# Binder design against a DUF3828 domain-containing protein

Target, a DUF3828 domain-containing protein from Sulfurimonas: MTKYFIFYIFFSLTIFASEVDNKPFRELVVSYNHGVLLAAKKKKFDHLQEYLTQEIYFKTWIWLESYQDNYLFMDALLLGIKFGEFNQDGITATLDTHEKWKYRYIDIFRKKVSSEPVKTDYDMRYFFIQLEDGTWKINHIKIIKEVNTPIEDK

Starting minibinder: SLVIKGYPLGNKLVSVVNLVLRKVKKEELAKKLKEEFSKYADEVDIEARPNIIFVELKGPDKIKNMKFKLKVINDDGDEDEIVLSLKEDEDSK

Predicted complex (target, then binder):
């Protein structure tokens, strides 16, 4: 009795895993961060409503006002952003980032630097919600990890 | 001393503690804030973000215009005392 081994040629259907297009969410994160920097510089906040739900928009506004209340100007720069895990479940989504920022703060009255520049590395999770009109907005931002490194003036 | 403004949002009072000019560990201060405000508010929610702490209080009538003294360990490892005054925003009208 001869046994037959049947070799199945590995049929590589190129199964493209349906790539979840998260480009709109990446763009929303970038636009939000640019909008925050613009709002801090120009004290114009209305455009942030485009990216943020009402509650987080209001919290963002009081956050930025707190610098003015302390006579400070936030001089910040986004050095880089890398996008990580994205998940979507119906009308909610999350997007993880690794972000590198540089901050210094300027005393408005003395017009001089009031703090040493700091580099900050973040692991962040952005939470999104889809509104009834189909628009996606940021609903919550969570800092997973934060590492601050002073920048020497040499 | 640190003076923070309280902003009404629905049935809550929302405030921000700005830490830019403070030598405090954010996580330790957030813990102390939750402990202290929980003595007076029905609900306390603390959310840490870069250089700030959001404080959300429900039932704030007991704590309006109050002063709090908090002992924290600063970034140099020394014990500091922070005096906080929670005031309702005078410009909210």
């Amino acid at each position: 009795m001869t046994k037959y081994f049947i070799f199945y040629i590995f049929f590589s259907l190129t199964i493209f895993a349906s790539e979840v297009d998260n480009k709109p969410f990446r763009e929303l994160v970038v636009s939000y961060n640019h909008g925050v920097l613009l709002a801090a510089k120009k004290k114009k906040f209305d455009h942030l409503q485009e990216y943020l739900t009402q509650e987080i928009y209001f919290k963002t506004w009081i956050w930025l006002e707190s610098y003015q209340d302390n006579y400070l100007f936030m001089d910040a720069l986004l050095l880089g952003i890398k996008f990580g895990e994205f998940n979507q479940d119906g009308i909610t989504a999350t997007l993880d980032t690794h972000e590198k920022w540089k901050y210094r703060y300027i005393d408005i009255f003395r017009k001089k630097v009031s703090s040493e520049p700091v580099k900050t590395d973040y692991d962040m999770r952005y939470f999104f919600i889809q509104l009834e009109d189909g628009t996606w907005k940021i609903n919550h931002i969570k800092i997973i990890k934060e590492v601050n490194t002073p920048i020497e003036d040499k | 001393s640190l003076v923070i403004k309280g902003y009404p949002l629905g049935n809550k009072l929302v405030s921000v503690v700005n830490l830019v000019l403070r030598k405090v560990k954010k996580e330790e201060l957030a813990k102390k804030l939750k402990e202290e405000f929980s003595k007076y508010a029905d609900e306390v929610d603390i959310e840490a973000r870069p250089n700030i702490i959001f404080v959300e209080l429900k039932g704030p009538d007991k704590i309006k215009n109050m002063k709090f003294k908090l002992k924290v360990i600063n970034d140099d490892g020394d014990e500091d005392e922070i005096v906080l005054s929670l005031k309702e925003d005078e410009d909210s009208k």

All structures and binding effects here are computed predictions, not experimental findings.

## 1. Positions 9, 47, 50 and 52

With p.Leu9Gly, p.Glu47Arg, p.Pro50Arg and p.Ile52Asp, this variant is expected to be a much weaker binder than the starting design, which remains the current lead. It cannot be placed reliably on the target. Glycine removes the side chain that meets target Glu55 and Phe58, while aspartate puts a charge where isoleucine covers target Trp63. Either could plausibly hurt.

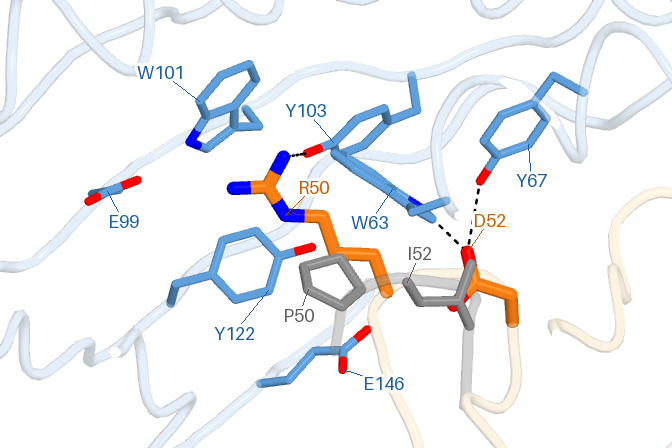
Swaps p.Pro50Arg and p.Ile52Asp, with old side chains gray, new ones orange, and target residues including Trp63 and Tyr122 blue. Dashes in these pictures mark polar contacts in a single prediction; the discussion ignores those that don't recur across predictions.

## 2. Positions 9, 51 and 52

Combining p.Leu9Val, p.Asn51Leu and p.Ile52Leu is expected to give a much weaker binder. Binder Val9 touches target Phe58 but no longer Glu55, while binder Leu52 still meets target Trp63. Binder Leu51 rests against target Tyr105 but cannot make asparagine's hydrogen bond, a possible contributor to the loss.

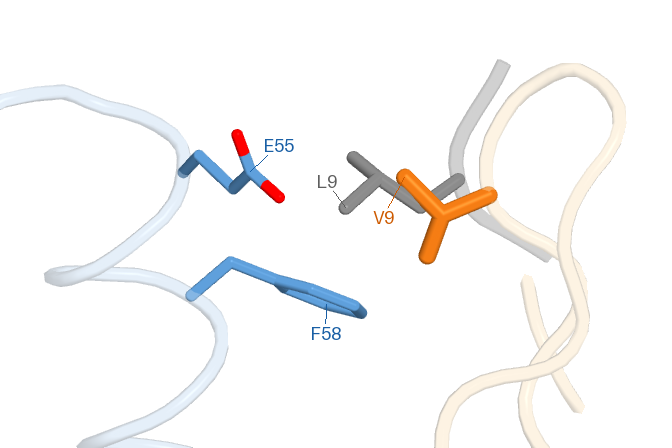
The p.Leu9Val swap beside target Glu55 and Phe58.

## 3. Position 56

On its own, p.Glu56Arg yields a much weaker predicted binder. Binder Glu56 lies against target Lys59 and forms a salt bridge with it, despite the nearby negative charge of target Glu55. Arginine pairs with Glu55 instead, so the result suggests that Lys59 is the more valuable partner.

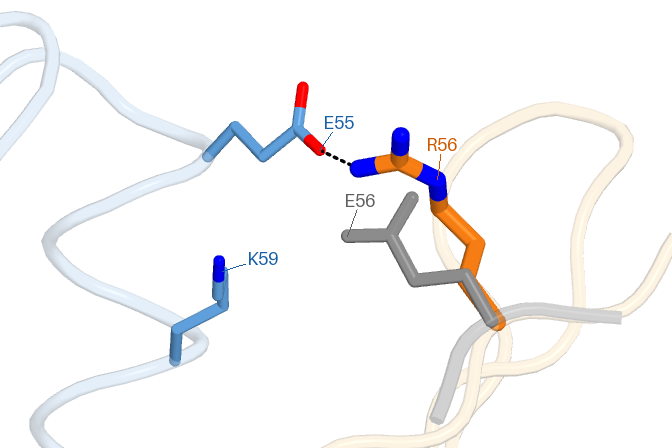
The p.Glu56Arg swap with target Glu55 and Lys59.

## 4. Positions 15, 16 and 49

The variant carrying p.Ser15Pro, p.Val16Thr and p.Arg49His is expected to be a far weaker binder. Its binding geometry is uncertain. Proline lacks a backbone amide hydrogen and may disrupt the binder's second strand, while threonine adds polarity where valine contacts target Ile62, Trp63 and Ser66.

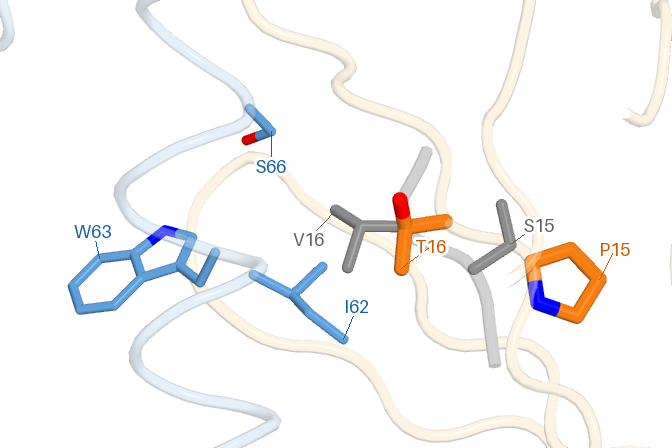
Swaps p.Val16Thr and p.Ser15Pro with target Ile62, Trp63 and Ser66.

## 5. Positions 20, 21 and 56

Together, p.Val20Ile, p.Leu21Thr and p.Glu56Asp leave predicted binding about unchanged, and the starting design stays the current lead. Binder residue 20 trades target Leu72 and Tyr105 for Ser66 and Asn70, and binder residue 21 also lets go of Leu72. Binder Asp56 keeps the salt bridge to target Lys59, consistent with charge mattering here.

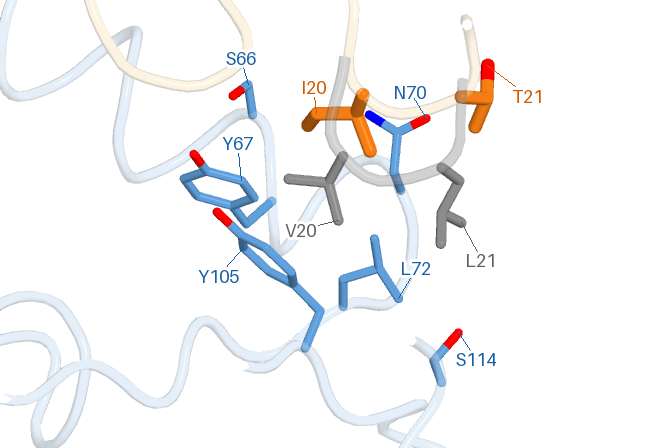
Swaps p.Val20Ile and p.Leu21Thr near target Tyr67, Asn70, Leu72 and Tyr105.

## 6. Positions 8, 18 and 54

From p.Pro8Trp, p.Asn18Ser and p.Phe54Tyr, a weaker binder is expected. Binder Trp8, like proline, only grazes target Phe58. The short binder Ser18 loses the hydrogen bond to target Ser66 and contact with Tyr67. Binder Tyr54 hydrogen-bonds to the backbone of target Lys59 but leaves Ile62, and the new bond apparently fails to offset the losses.

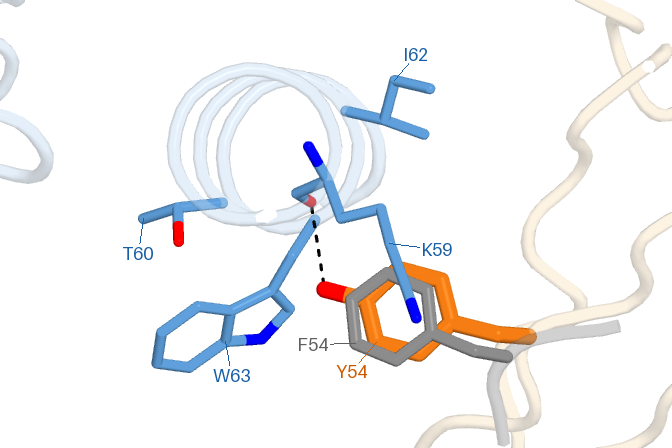
The p.Phe54Tyr swap with target Lys59, Ile62 and Trp63.

## 7. Position 14

The single swap p.Val14Met is expected to make a much weaker binder. Binder Val14 sits against target Ile62, whereas no dependable complex emerges with methionine. A compact, branched side chain may suit this strand position better than a long, flexible one.

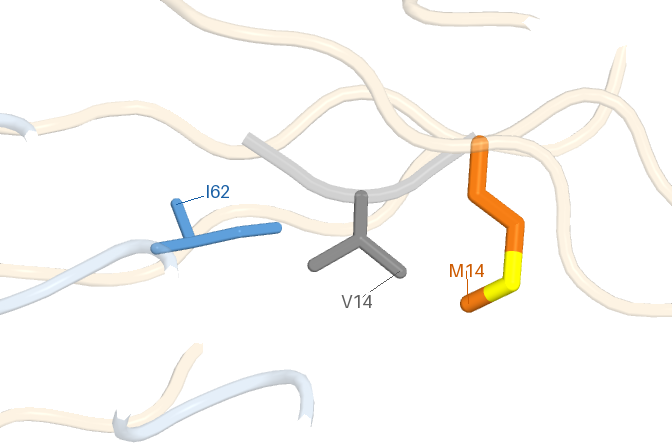
The p.Val14Met swap beside target Ile62.

## 8. Positions 21, 88 and 89

With p.Leu21Lys, p.Glu88Ile and p.Asp89Pro, the variant is expected to be a stronger binder and becomes the current lead. Binder Lys21 preserves contact with target Leu72, adding a salt bridge to target Asp107 and a hydrogen bond to the backbone of target Asn70. Binder residues 88 and 89 make no lasting target contact before or after, so lysine offers the visible explanation, though its effect is not isolated.

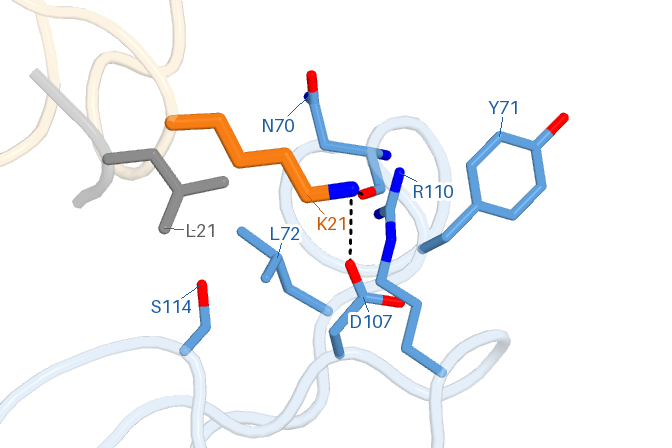
The p.Leu21Lys swap with target Asn70, Leu72 and Asp107.

## 9. Positions 7, 20, 52 and 54

Adding p.Tyr7Lys, p.Val20Ala, p.Ile52Val and p.Phe54Leu gives a much weaker predicted binder. Binder Lys7 gains a salt bridge to target Glu65 but loses Ile62. Binder Ala20 no longer reaches target Leu72, binder Val52 retains target Trp63, and binder Leu54 exchanges Trp63 for Ile62. The reduced hydrophobic bulk probably outweighs the new interactions.

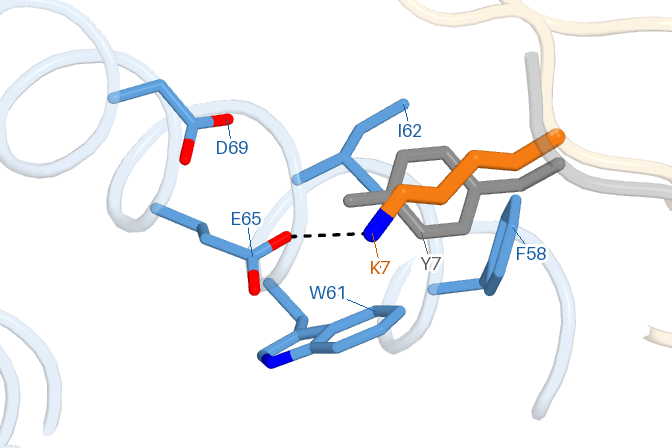
The p.Tyr7Lys swap with target Trp61, Ile62 and Glu65.

## 10. Position 50

The p.Pro50Arg variant is expected to be a stronger binder and takes over as the current lead. Where proline simply touches target Glu146, binder Arg50 makes a backbone hydrogen bond to it, lies against target Trp63, Tyr103 and Tyr122, and hydrogen-bonds to Tyr122. Arginine's flat, positive tip suits aromatic rings, which may explain part of the gain.

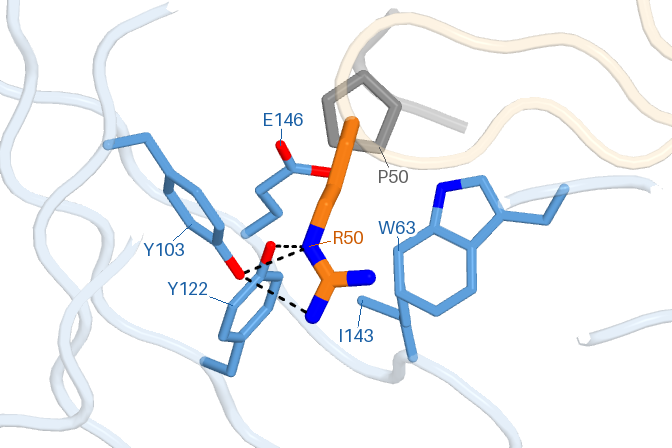
The p.Pro50Arg swap with target Trp63, Tyr103, Tyr122 and Glu146.

## 11. Positions 7, 11, 50 and 54

Introducing p.Tyr7Glu, p.Asn11Asp, p.Arg50Gly and p.Phe54Ile is expected to produce a weaker binder. Binder Gly50 keeps the backbone hydrogen bond to target Glu146 but loses arginine's aromatic neighbours. Binder Glu7 gives up target Trp61, and neither Asp11 nor Ile54 of the binder consistently touches the target. Lost side-chain packing is a likely cause.

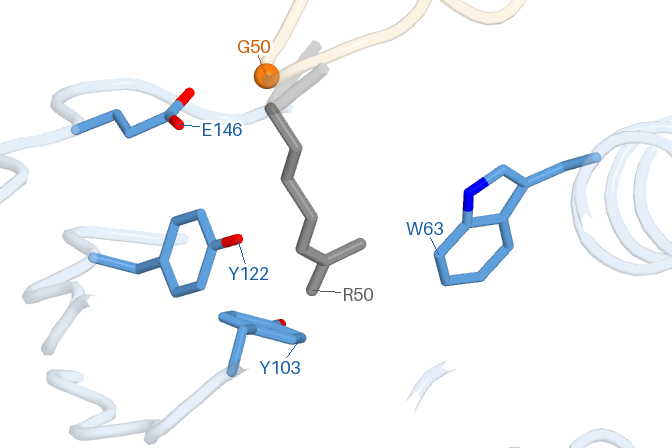
The p.Arg50Gly swap with target Trp63, Tyr103, Tyr122 and Glu146.

## 12. Positions 16, 21, 26 and 52

For p.Val16Ile, p.Lys21Asn, p.Lys26Tyr and p.Ile52Trp, the prediction is a stronger binder, and all four pass into the current lead. Binder Ile16 adds target Trp63 to its contacts with Ile62 and Ser66, and binder Trp52 offers Trp63 a broader surface. Binder Asn21 trades lysine's contacts for a hydrogen bond to target Ser114, also removing a positive charge near target Arg110.

Binder Tyr26 forfeits a salt bridge to target Glu146. Meanwhile, binder Arg49 gains a hydrogen bond to the backbone of target Ile143, and binder Arg50 shifts to target Asn148. Fuller packing around Trp63 may help, but no single swap can take the credit.

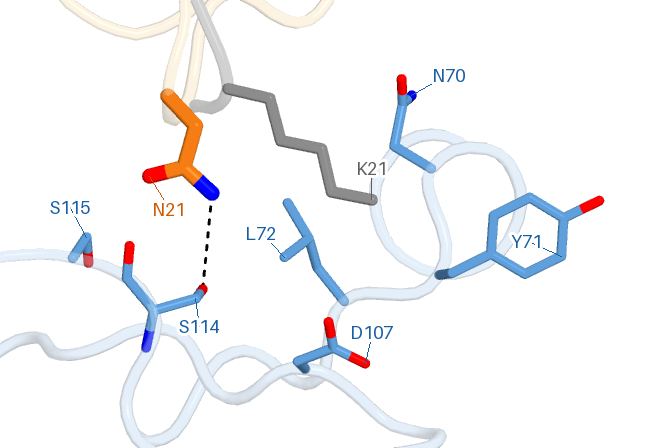
The p.Lys21Asn swap with target Asn70, Leu72, Asp107 and Ser114.

## 13. Positions 14, 18 and 56

A variant with p.Val14Ser, p.Asn18Gln and p.Glu56Asp is expected to be a weaker binder. Binder Gln18 keeps the hydrogen bond to target Ser66, and binder Asp56 keeps the salt bridge to target Lys59. Binder Ser14, however, only brushes target Ile62, making lost hydrophobic contact a reasonable suspect.

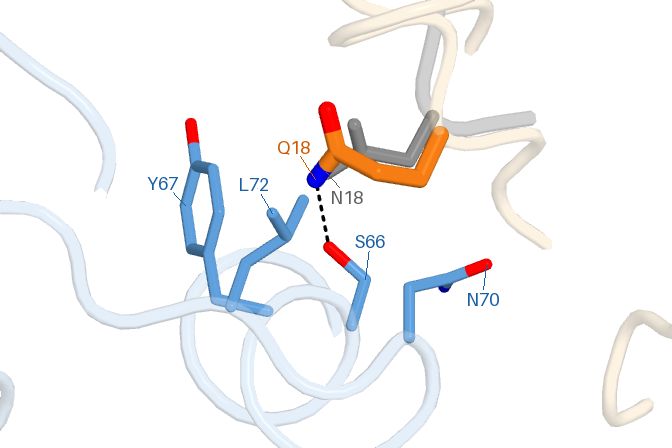
The p.Asn18Gln swap with target Ser66, Tyr67 and Asn70.

## 14. Positions 7, 16, 49 and 50

The swaps p.Tyr7Leu, p.Ile16Leu, p.Arg49Glu and p.Arg50Tyr are expected to give a far weaker binder. No trustworthy arrangement is found, so only the old contacts offer clues. Binder Arg49 pairs with target Glu146, which glutamate might repel, and binder Leu7 lacks the ring that spans target Phe58, Trp61 and Ile62.

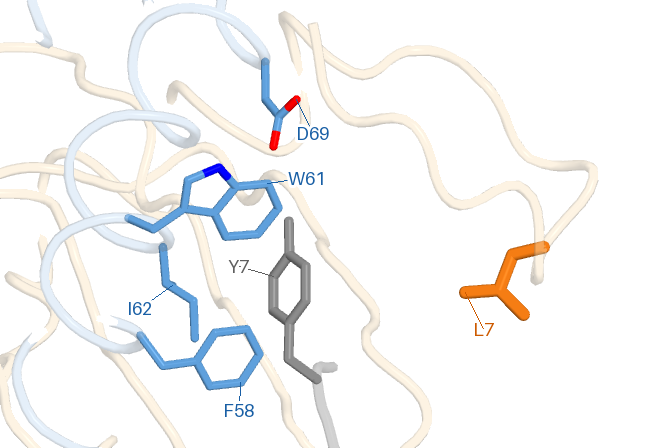
The p.Tyr7Leu swap, overlaid on the earlier design's pose, with target Phe58, Trp61 and Ile62.

## 15. Positions 18, 51 and 54

With p.Asn18His, p.Asn51Ile and p.Phe54Tyr, a much weaker binder is expected. Binder His18 still hydrogen-bonds to target Ser66, but binder Ile51 loses the hydrogen bond to target Tyr105, and binder Tyr54 withdraws from target Ile62 and Trp63. These losses echo variants 2 and 6, and both may contribute.

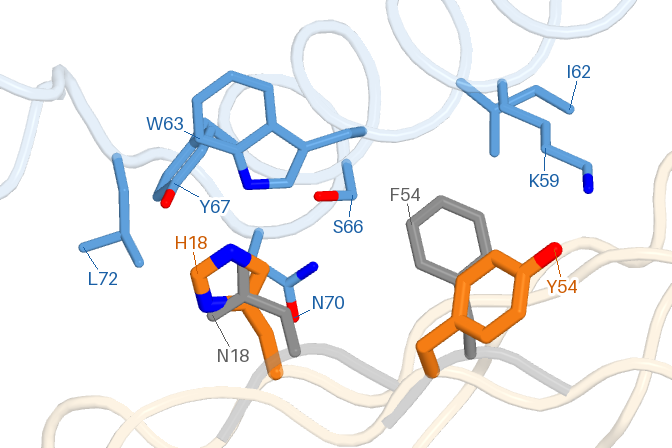
Swaps p.Asn18His and p.Phe54Tyr with target Lys59, Ile62, Trp63 and Ser66.

## What the predictions favor

The best design is variant 12, expected to be a much stronger binder than the start. It carries p.Val16Ile, p.Leu21Asn, p.Lys26Tyr, p.Pro50Arg, p.Ile52Trp, p.Glu88Ile and p.Asp89Pro.

Final sequence: SLVIKGYPLGNKLVSIVNLVNRKVKYEELAKKLKEEFSKYADEVDIEARRNWIFVELKGPDKIKNMKFKLKVINDDGDEDEIVLSLKIPEDSK

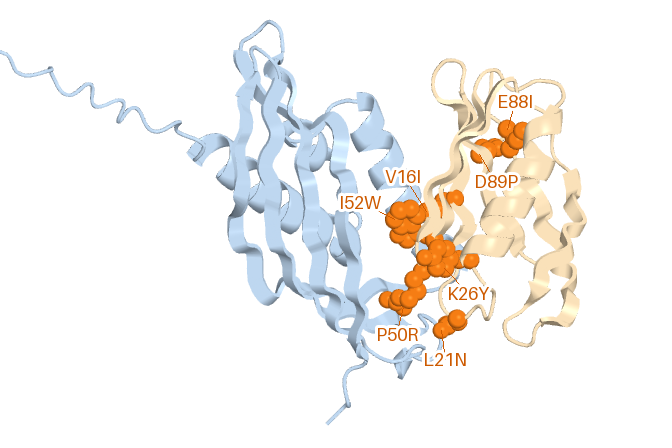
The final complex, with the target pale blue, the binder pale orange and side chains that differ from the start as orange spheres.

The predictions favor hydrophobic binder strands covering the target's helical Phe58, Trp61, Ile62 and Trp63. On the binder, that means aromatic Tyr7, Trp52 and Phe54, aliphatic Leu9 and Ile16, and compact Val14, with Val20 in a loop reaching target Leu72 and Tyr105.

Around this core, they favor an acid at binder position 56 for target Lys59, and hydrogen-bonding side chains at binder positions 18, 21 and 51 for target Ser66, Ser114 and Tyr105, respectively. Binder arginines at 49 and 50 engage target Ile143, Glu146 and Asn148.

Single swaps give the clearest advice for the binder: prefer arginine to proline at 50, and avoid arginine at 56 and methionine at 14. Combined swaps argue more tentatively against smaller or more polar core residues, proline within the second strand, an acid at 49, and hydrophobic replacements for Asn51.